The target was glutathione peroxidase from Hyalella azteca.

Target sequence: MKNLFLHLSLTLLFSSVKASDFYSFTVTDKQGRDYPLEQLRGKVSLVVNVASQCGFTDSTYRALTKLHDILSYDGYFTVLAFPCNQFGDQEPDKAADVAEAMSKEYGVEFPILDKINVFGENSSPAFRNLVEQSSVEPEWNFYKYLVSHDGVVLKAWGTRTEMEEIFSEIQEAVDAAKLAAKESGNEPLKKDPYDQKEEKQEL

Starting minibinder sequence: MESAREELEALLELLAALAERLEEEAARSGSERRRRRLESDLAFIRAMEAAIKKHLESGSEDQERVVRMGFRFLRRLMKDRSQ

Modelled complex:
Amino acid sequence: MKNLFLHLSLTLLFSSVKASDFYSFTVTDKQGRDYPLEQLRGKVSLVVNVASQCGFTDSTYRALTKLHDILSYDGYFTVLAFPCNQFGDQEPDKAADVAEAMSKEYGVEFPILDKINVFGENSSPAFRNLVEQSSVEPEWNFYKYLVSHDGVVLKAWGTRTEMEEIFSEIQEAVDAAKLAAKESGNEPLKKDPYDQKEEKQEL
Amino acid sequence: MESAREELEALLELLAALAERLEEEAARSGSERRRRRLESDLAFIRAMEAAIKKHLESGSEDQERVVRMGFRFLRRLMKDRSQ
């Protein structure tokens, strides 16, 4: 009786309940309106805490825009950028002003969402989920979290990791998202809204 | 019209020419920071070339979308070089 009850209790304690994935959360857009991440289910996301006044700002935003250009064209990928002022006070502005500036400077077409905290008591529950899934806490600006089409964190990288170093892992996640869509009976995916803003340019 | 395939092939030619220029520039650059930036751009050019070739070979119905994304990528890359 004692050993059986102990085994049953330990089994119940270690029964993993994956209660929440990243897409089960609602965050806030750059105007402070609800942004349910569930609308992104079926897409791979690269989630990044960003800052506009960091030494890594220029190189990272240029790489993120190129990455988004290459991977987002058929609706299975997006970047999600969260402004965060917790590292060196390098993101003082409101999210809407940050988004306008980054669009003008770098041509950003991926979502820049509301400003958040990524550590401490007032940290974003959605971002805490990324940390809990990966065991990787952001230690500076421009940490990257690769989220699968079903909201599972596949991998995370720090500030100094270059986008071209991780491109193949992101592409593999996107390919898996496409395969899953085929196998699930091909629910229609909405077109990427950013495709409507493309320009053609003669060279 | 068939112009989407022709545009993809033109994109491949433009990307190859740009890659050659960047390789030459990287070979003669004395700055490590500049060389790493050129190598990063080269890696993205190769990724874009692979995406275009995949759609040419597979006969993707979404070729026009790839054209628009390819020209957006090229324009962005040219803007980055001017800075």
């Amino acid at each position: 009786m004692k050993n059986l009850f102990l085994h049953l209790s330990l089994t119940l304690l270690f029964s993993s309940v994956k209660a929440s994935d990243f897409y089960s959360f609602t965050v806030t857009d750059k105007q402070g309106r609800d942004y349910p991440l569930e609308q992104l289910r079926g897409k791979v996301s690269l989630v990044v805490n960003v800052a506009s006044q960091c030494g890594f700002t220029d190189s990272t935003y240029r790489a993120l825009t190129k990455l988004h250009d290459i991977l987002s064209y058929d609706g299975y990928f997006t970047v999600l950028a969260f402004p965060c002022n917790q590292f060196g006070d390098q993101e003082p502005d409101k999210a809407a002003d940050v988004a306008e500036a980054m669009s003008k400077e770098y041509g950003v077409e991926f979502p820049i969402l509301d400003k958040i905290n990524v550590f401490g008591e007032n940290s974003s529950p959605a971002f805490r989920n990324l940390v809990e899934q990966s065991s990787v806490e952001p230690e500076w600006n421009f940490y990257k979290y690769l989220v699968s089409h079903d909201g599972v964190v596949l991998k995370a990288w720090g500030t100094r990791t270059e986008m071209e170093e991780i491109f193949s892992e992101i592409q593999e996640a996107v390919d898996a998202a496409k395969l899953a869509a085929k196998e699930s009976g091909n629910e229609p995916l909405k077109k990427d809204p950013y495709d409507q803003k493309e320009e053609k340019q003669e060279l | 019209m068939e112009s989407a395939r022709e545009e993809l092939e033109a994109l491949l030619e433009l990307l190859a020419a740009l890659a050659e220029r960047l390789e030459e520039e990287a070979a003669r650059s004395g700055s490590e920071r500049r060389r790493r930036r050129l190598e990063s751009d080269l890696a993205f050019i190769r990724a874009m070339e692979a995406a275009i070739k995949k759609h040419l070979e597979s006969g993707s119905e979404d070729q026009e979308r790839v054209v628009r994304m390819g020209f957006r990528f090229l324009r962005r890359l040219m803007k980055d070089r001017s800075q």

All structures and binding outcomes described here were computer predictions, not measurements.

Round 1 introduced M69R into helix 3 of the binder, where methionine had rested against target Y73. The mutation was expected to lower affinity and was dropped. Arginine kept the Y73 contact, hydrogen-bonded to target H68 and S72, and formed salt bridges with D192 and D195. These added contacts did not explain the loss.

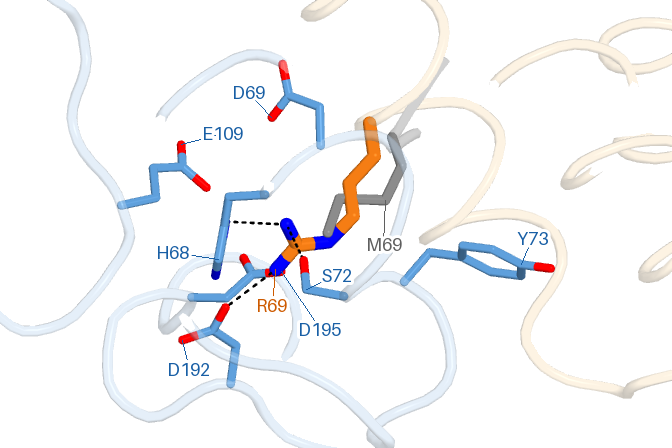
M69R, with the old side chain in gray, the new one in orange and target residues, including H68, S72, Y73, D192 and D195, in blue. The close-ups each come from a single predicted structure, whose polar contacts are dashed; the text counts only contacts that most of the models share.

In round 2, D80N removed a negative charge from helix 3 that had paired with target R62 and K66. The predicted effect on affinity was detrimental. Asparagine retained only a hydrogen bond to R62. Since the amide was about the size of the acid it replaced, charge was probably what suited this basic patch.

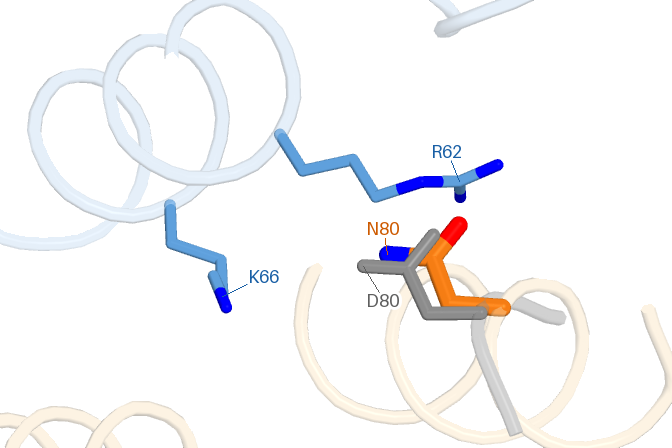
D80N beside target R62 and K66.

Round 3 tested R76Q, also in helix 3. The arginine had lain against target T65 and D69, formed a salt bridge with D69, and hydrogen-bonded to the backbone of Y106 and G107. The variant showed far poorer predicted binding. It could not be placed reliably on the target, so its contacts were unknown, but glutamine probably lacked both the charge and the reach for this site.

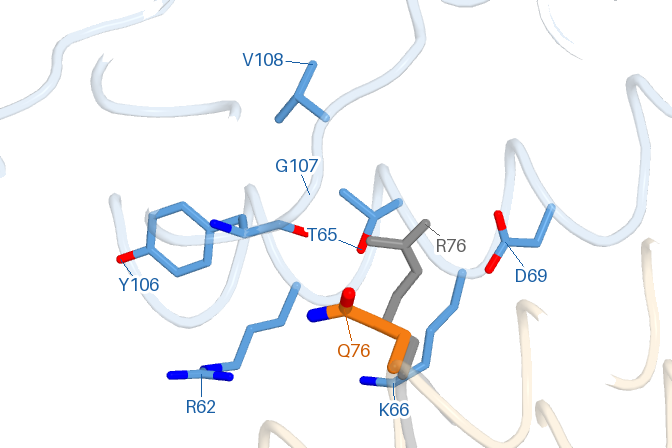
R76Q laid onto the earlier design's pose, with target residues including T65, D69, Y106 and G107.

In round 4, A51I enlarged a helix 2 residue that had made no consistent contact with the target. The computed outcome for engagement of the target was an improvement, and this variant became the parent sequence. Isoleucine reached target I70 and Y73, suggesting that its branched side chain covered nonpolar surface that alanine had been too short to touch.

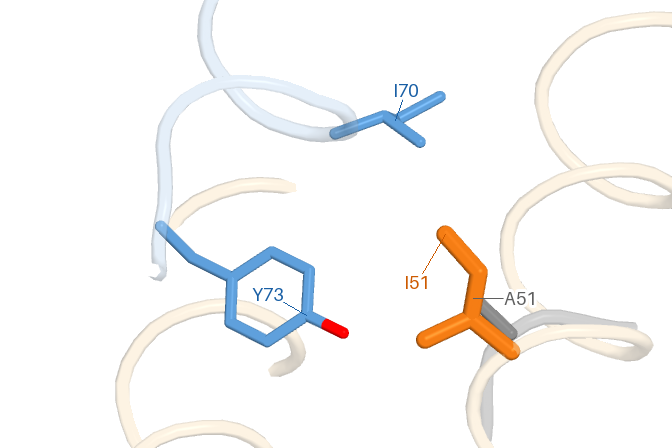
A51I beside target I70 and Y73.

Round 5 placed S40R in helix 2, replacing a serine that had hydrogen-bonded to target E164. The mutation was expected to weaken binding. Arginine lay against target E162 and E164 and formed a salt bridge with E162, while binder K54 came near the similarly charged target K178. The new ion pair apparently did not make up for the serine's hydrogen bond.

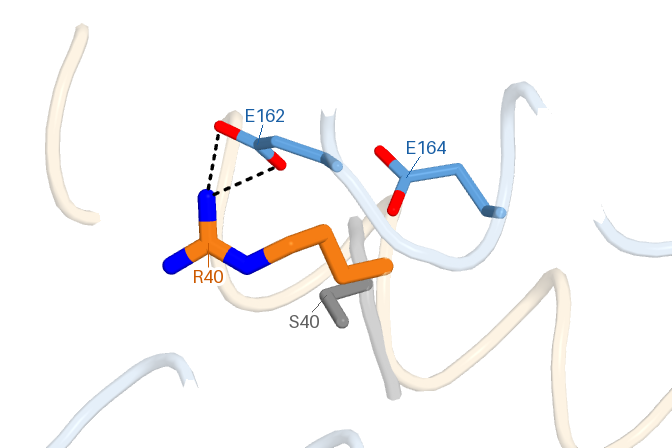
S40R beside target E162 and E164.

In round 6, S40A removed just the hydroxyl that had bonded to target E164. The modelled effect on affinity was unfavorable. Alanine still touched E164, but its side chain could not donate a hydrogen bond. Because a smaller residue was unlikely to crowd the site, the result pointed to the hydroxyl itself.

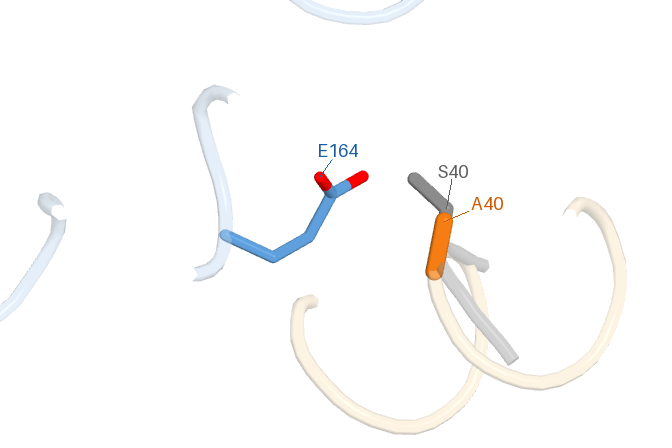
S40A beside target E164.

Round 7 tried S40L, exchanging the same partner of target E164 for a larger hydrophobic residue. The variant showed poorer predicted binding, and serine stayed. Leucine made contact with target M163 and E164, but nonpolar packing seemed a poor substitute for a hydrogen bond to a carboxylate.

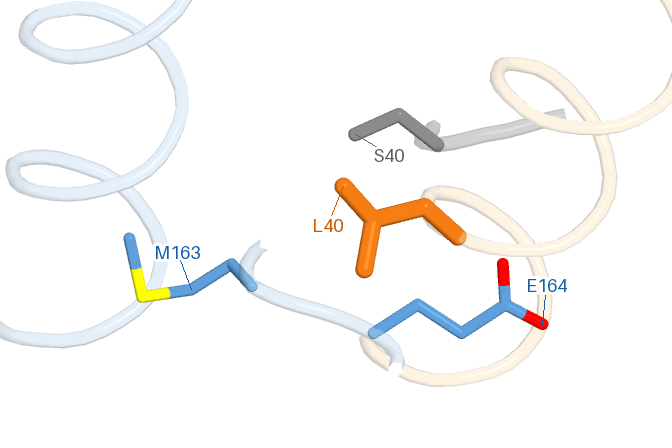
S40L beside target M163 and E164.

In round 8, R76N shortened the binder side chain that had spanned target T65, D69 and the backbone of Y106 and G107. The predicted outcome for engagement was a loss. Asparagine hydrogen-bonded to D69, and binder R72 settled against target D69 and E109. Position 76 had nonetheless given up its salt bridge and its hold on the loop backbone, which probably accounted for the decline.

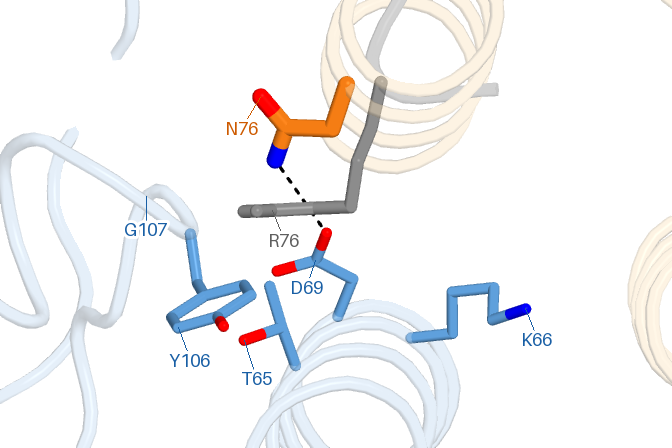
R76N with target T65, K66, D69, Y106 and G107.

Round 9 made F44M in helix 2, where the phenyl ring had sat among target A63, K66, L67 and I70. The mutation was expected to lower affinity sharply. Methionine touched K66, I70 and M163 but no longer met A63 or L67. A slender, flexible chain probably filled this largely nonpolar site less well than a broad ring, and a new salt bridge between binder R76 and target E109 did not compensate.

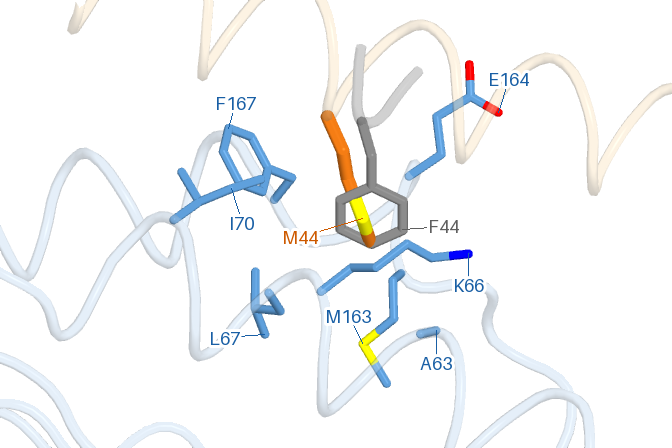
F44M among target residues including A63, K66, L67, I70 and M163.

In round 10, F44N put a small amide in place of the same ring against target A63, K66, L67 and I70. The predicted effect on affinity was severely detrimental, and no dependable bound arrangement emerged. Together with the methionine result, this suggested that the site needed both the bulk and the hydrophobicity of phenylalanine.

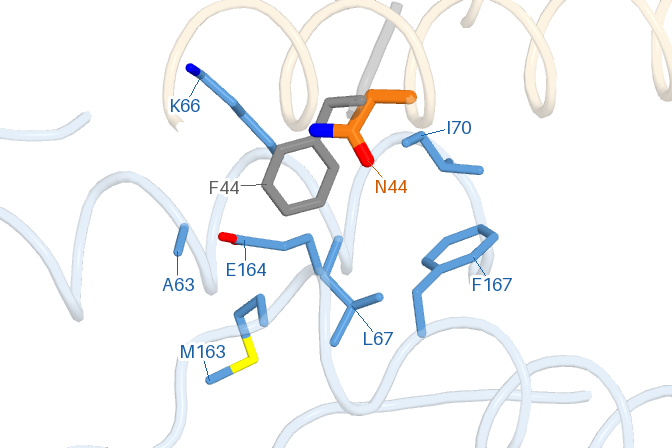
F44N with target residues including A63, K66, L67, I70 and F167.

Round 11 used L77A to trim a helix 3 leucine that had leaned on target K66. The variant showed weaker computed binding. Alanine made no lasting contact, and the salt bridge between binder D80 and K66 also disappeared. By supporting the hydrocarbon stem of the lysine, leucine may have helped position its charged tip.

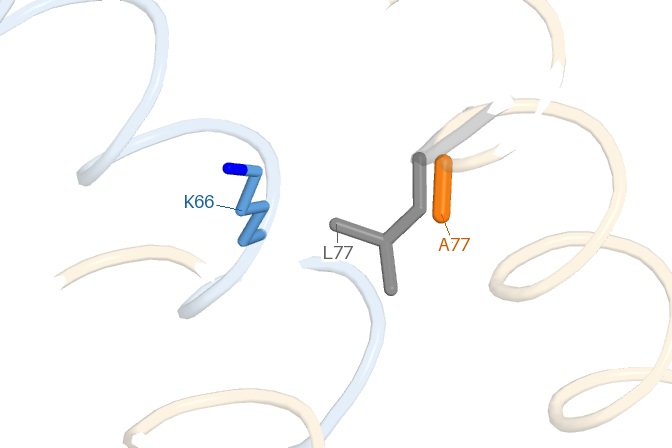
L77A beside target K66.

In round 12, D62S altered a binder loop residue that had touched target K190 and formed a salt bridge with it. The predicted outcome for engagement was essentially no change, and the parent sequence was retained. Serine had no regular partner on the target. The lost ion pair had presumably contributed little, as is common between mobile loops.

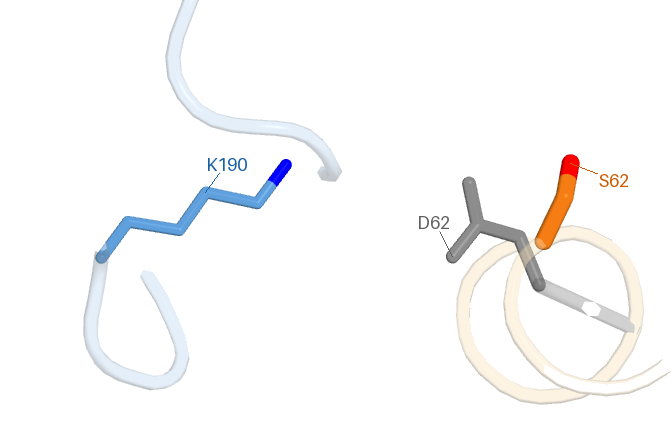
D62S beside target K190.

Round 13 introduced R76L, replacing the arginine that had engaged target T65, D69, Y106 and G107 with a purely nonpolar side chain. The mutation was expected to reduce affinity greatly. The binder shifted on the target, leucine lay against D69 and I70, and binder R65 lost contact with target Y73. Leucine could satisfy neither the carboxylate nor the loop backbone, so arginine's polar bonds had probably helped set the binder's orientation.

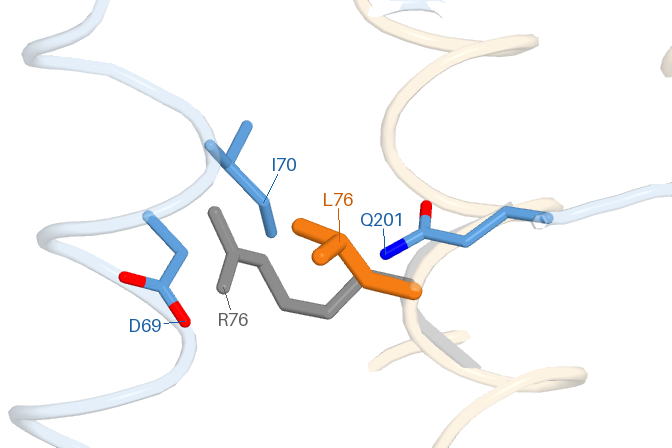
R76L with target D69, I70 and Q201, the old binder laid onto the new pose.

In round 14, A47R lengthened a helix 2 residue that had touched target F167. The predicted effect on affinity was beneficial, and the mutation joined A51I in the parent sequence. Arginine preserved the F167 contact and added a hydrogen bond to target S168. Elsewhere, binder R37 gained a salt bridge with target D58, and binder F44 reached F167. The gain plausibly came from adding a polar bond without sacrificing packing, perhaps helped by these other contacts along the helix.

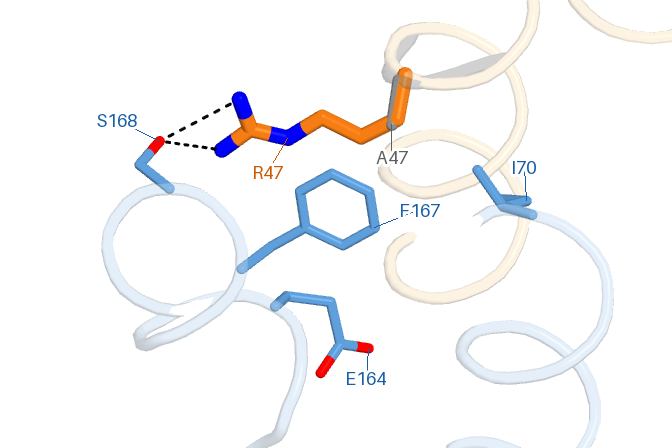
A47R with target I70, E164, F167 and S168.

Round 15 reversed a charge in helix 1 with E7K, at a position that had no persistent contact with the target. The variant showed about the same predicted binding and was not kept. Lysine also found no partner, consistent with a position outside the interface.

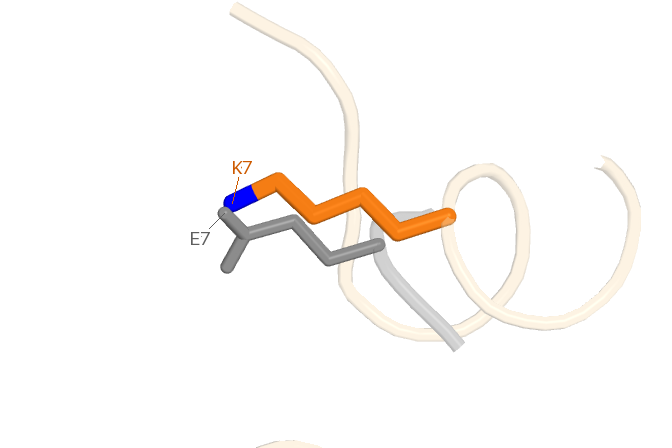
E7K, with no target residue close enough to be drawn.

In round 16, S40L was made in the parent sequence that now carried R47, where serine still hydrogen-bonded to target E164. The computed outcome for engagement was again a loss. This time leucine only grazed target E162 and E164. The same result in a second background strengthened the inference that the serine's hydrogen bond mattered.

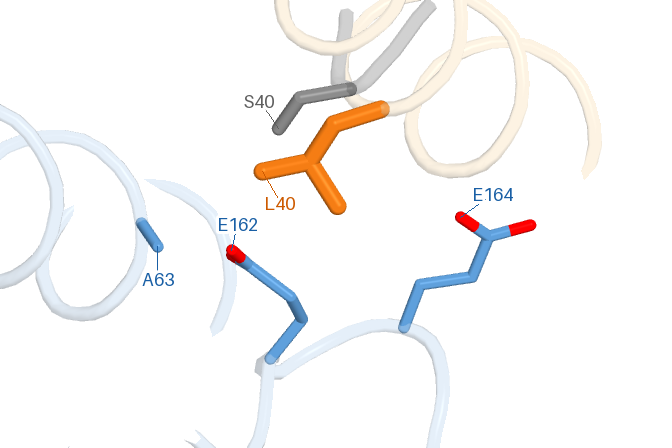
S40L with target A63, E162 and E164.

Round 17 tested K54R in helix 2. The lysine had paired with target D175 in the starting design but had no stable contact in the current parent sequence. The mutation was expected to leave affinity about intact and was not carried forward. Arginine formed a salt bridge with D175, whose benefit may have been offset by the cost of ordering the side chain and displacing water.

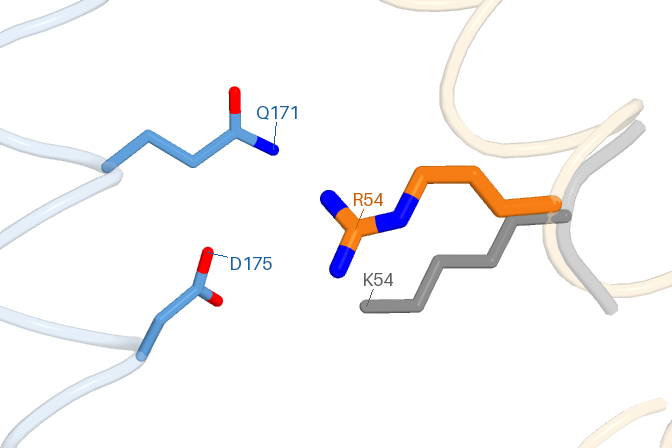
K54R beside target Q171 and D175.

In round 18, R76N was made in the same parent sequence, where arginine still contacted target T65 and D69 and the backbone of Y106 and G107. The predicted effect on affinity was detrimental. Asparagine touched T65 and hydrogen-bonded to D69. Binder I51 and R72 gained contacts with target Y73 and D69, respectively, and binder K79 bonded to the backbone of target K104. As before, adjustments by other residues apparently could not replace arginine's charge and reach.

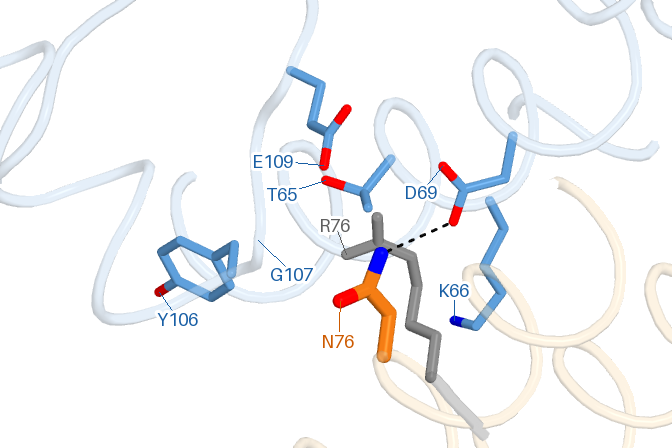
R76N with target residues including T65, D69, Y106, G107 and E109.

The best design overall was A47R/A51I, which was predicted to bind far better than the starting sequence.

Final sequence: MESAREELEALLELLAALAERLEEEAARSGSERRRRRLESDLAFIRRMEAIIKKHLESGSEDQERVVRMGFRFLRRLMKDRSQ

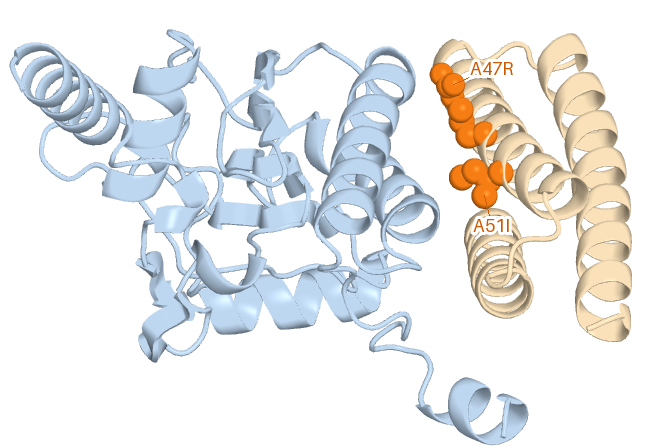
The whole final complex, with the target in pale blue, the binder in pale orange and the side chains changed by A47R/A51I as orange spheres.

The predictions favored a binder that met this target with helices 2 and 3, anchored by F44 and R76. Position 44 called for a large hydrophobic ring against target A63, K66, L67 and I70. Position 76 called for a long, positive side chain able to pair with target D69 while reaching the backbone of Y106 and G107. Around these anchors, the preferred binder residues were a small hydrogen-bond donor at 40 for target E164, leucine at 77, and an acid at 80 facing the basic patch around target R62.

The predicted gains came from enlarging alanines in helix 2. Arginine at 47 combined packing on target F167 with a hydrogen bond to S168. Isoleucine at 51 reached target I70 and Y73 when introduced, although those contacts were not a steady feature of the final complex.

The predictions argued against replacing either anchor, removing the hydroxyl at binder position 40, shortening L77, neutralizing D80 or exchanging M69 for arginine. They were largely indifferent to the mutations tried at binder positions 7, 54 and 62. A new salt bridge was not enough in itself, since those made from positions 40, 54 and 69 brought no predicted benefit. The favored mutations extended a short side chain to nearby target surface while leaving the anchors in place.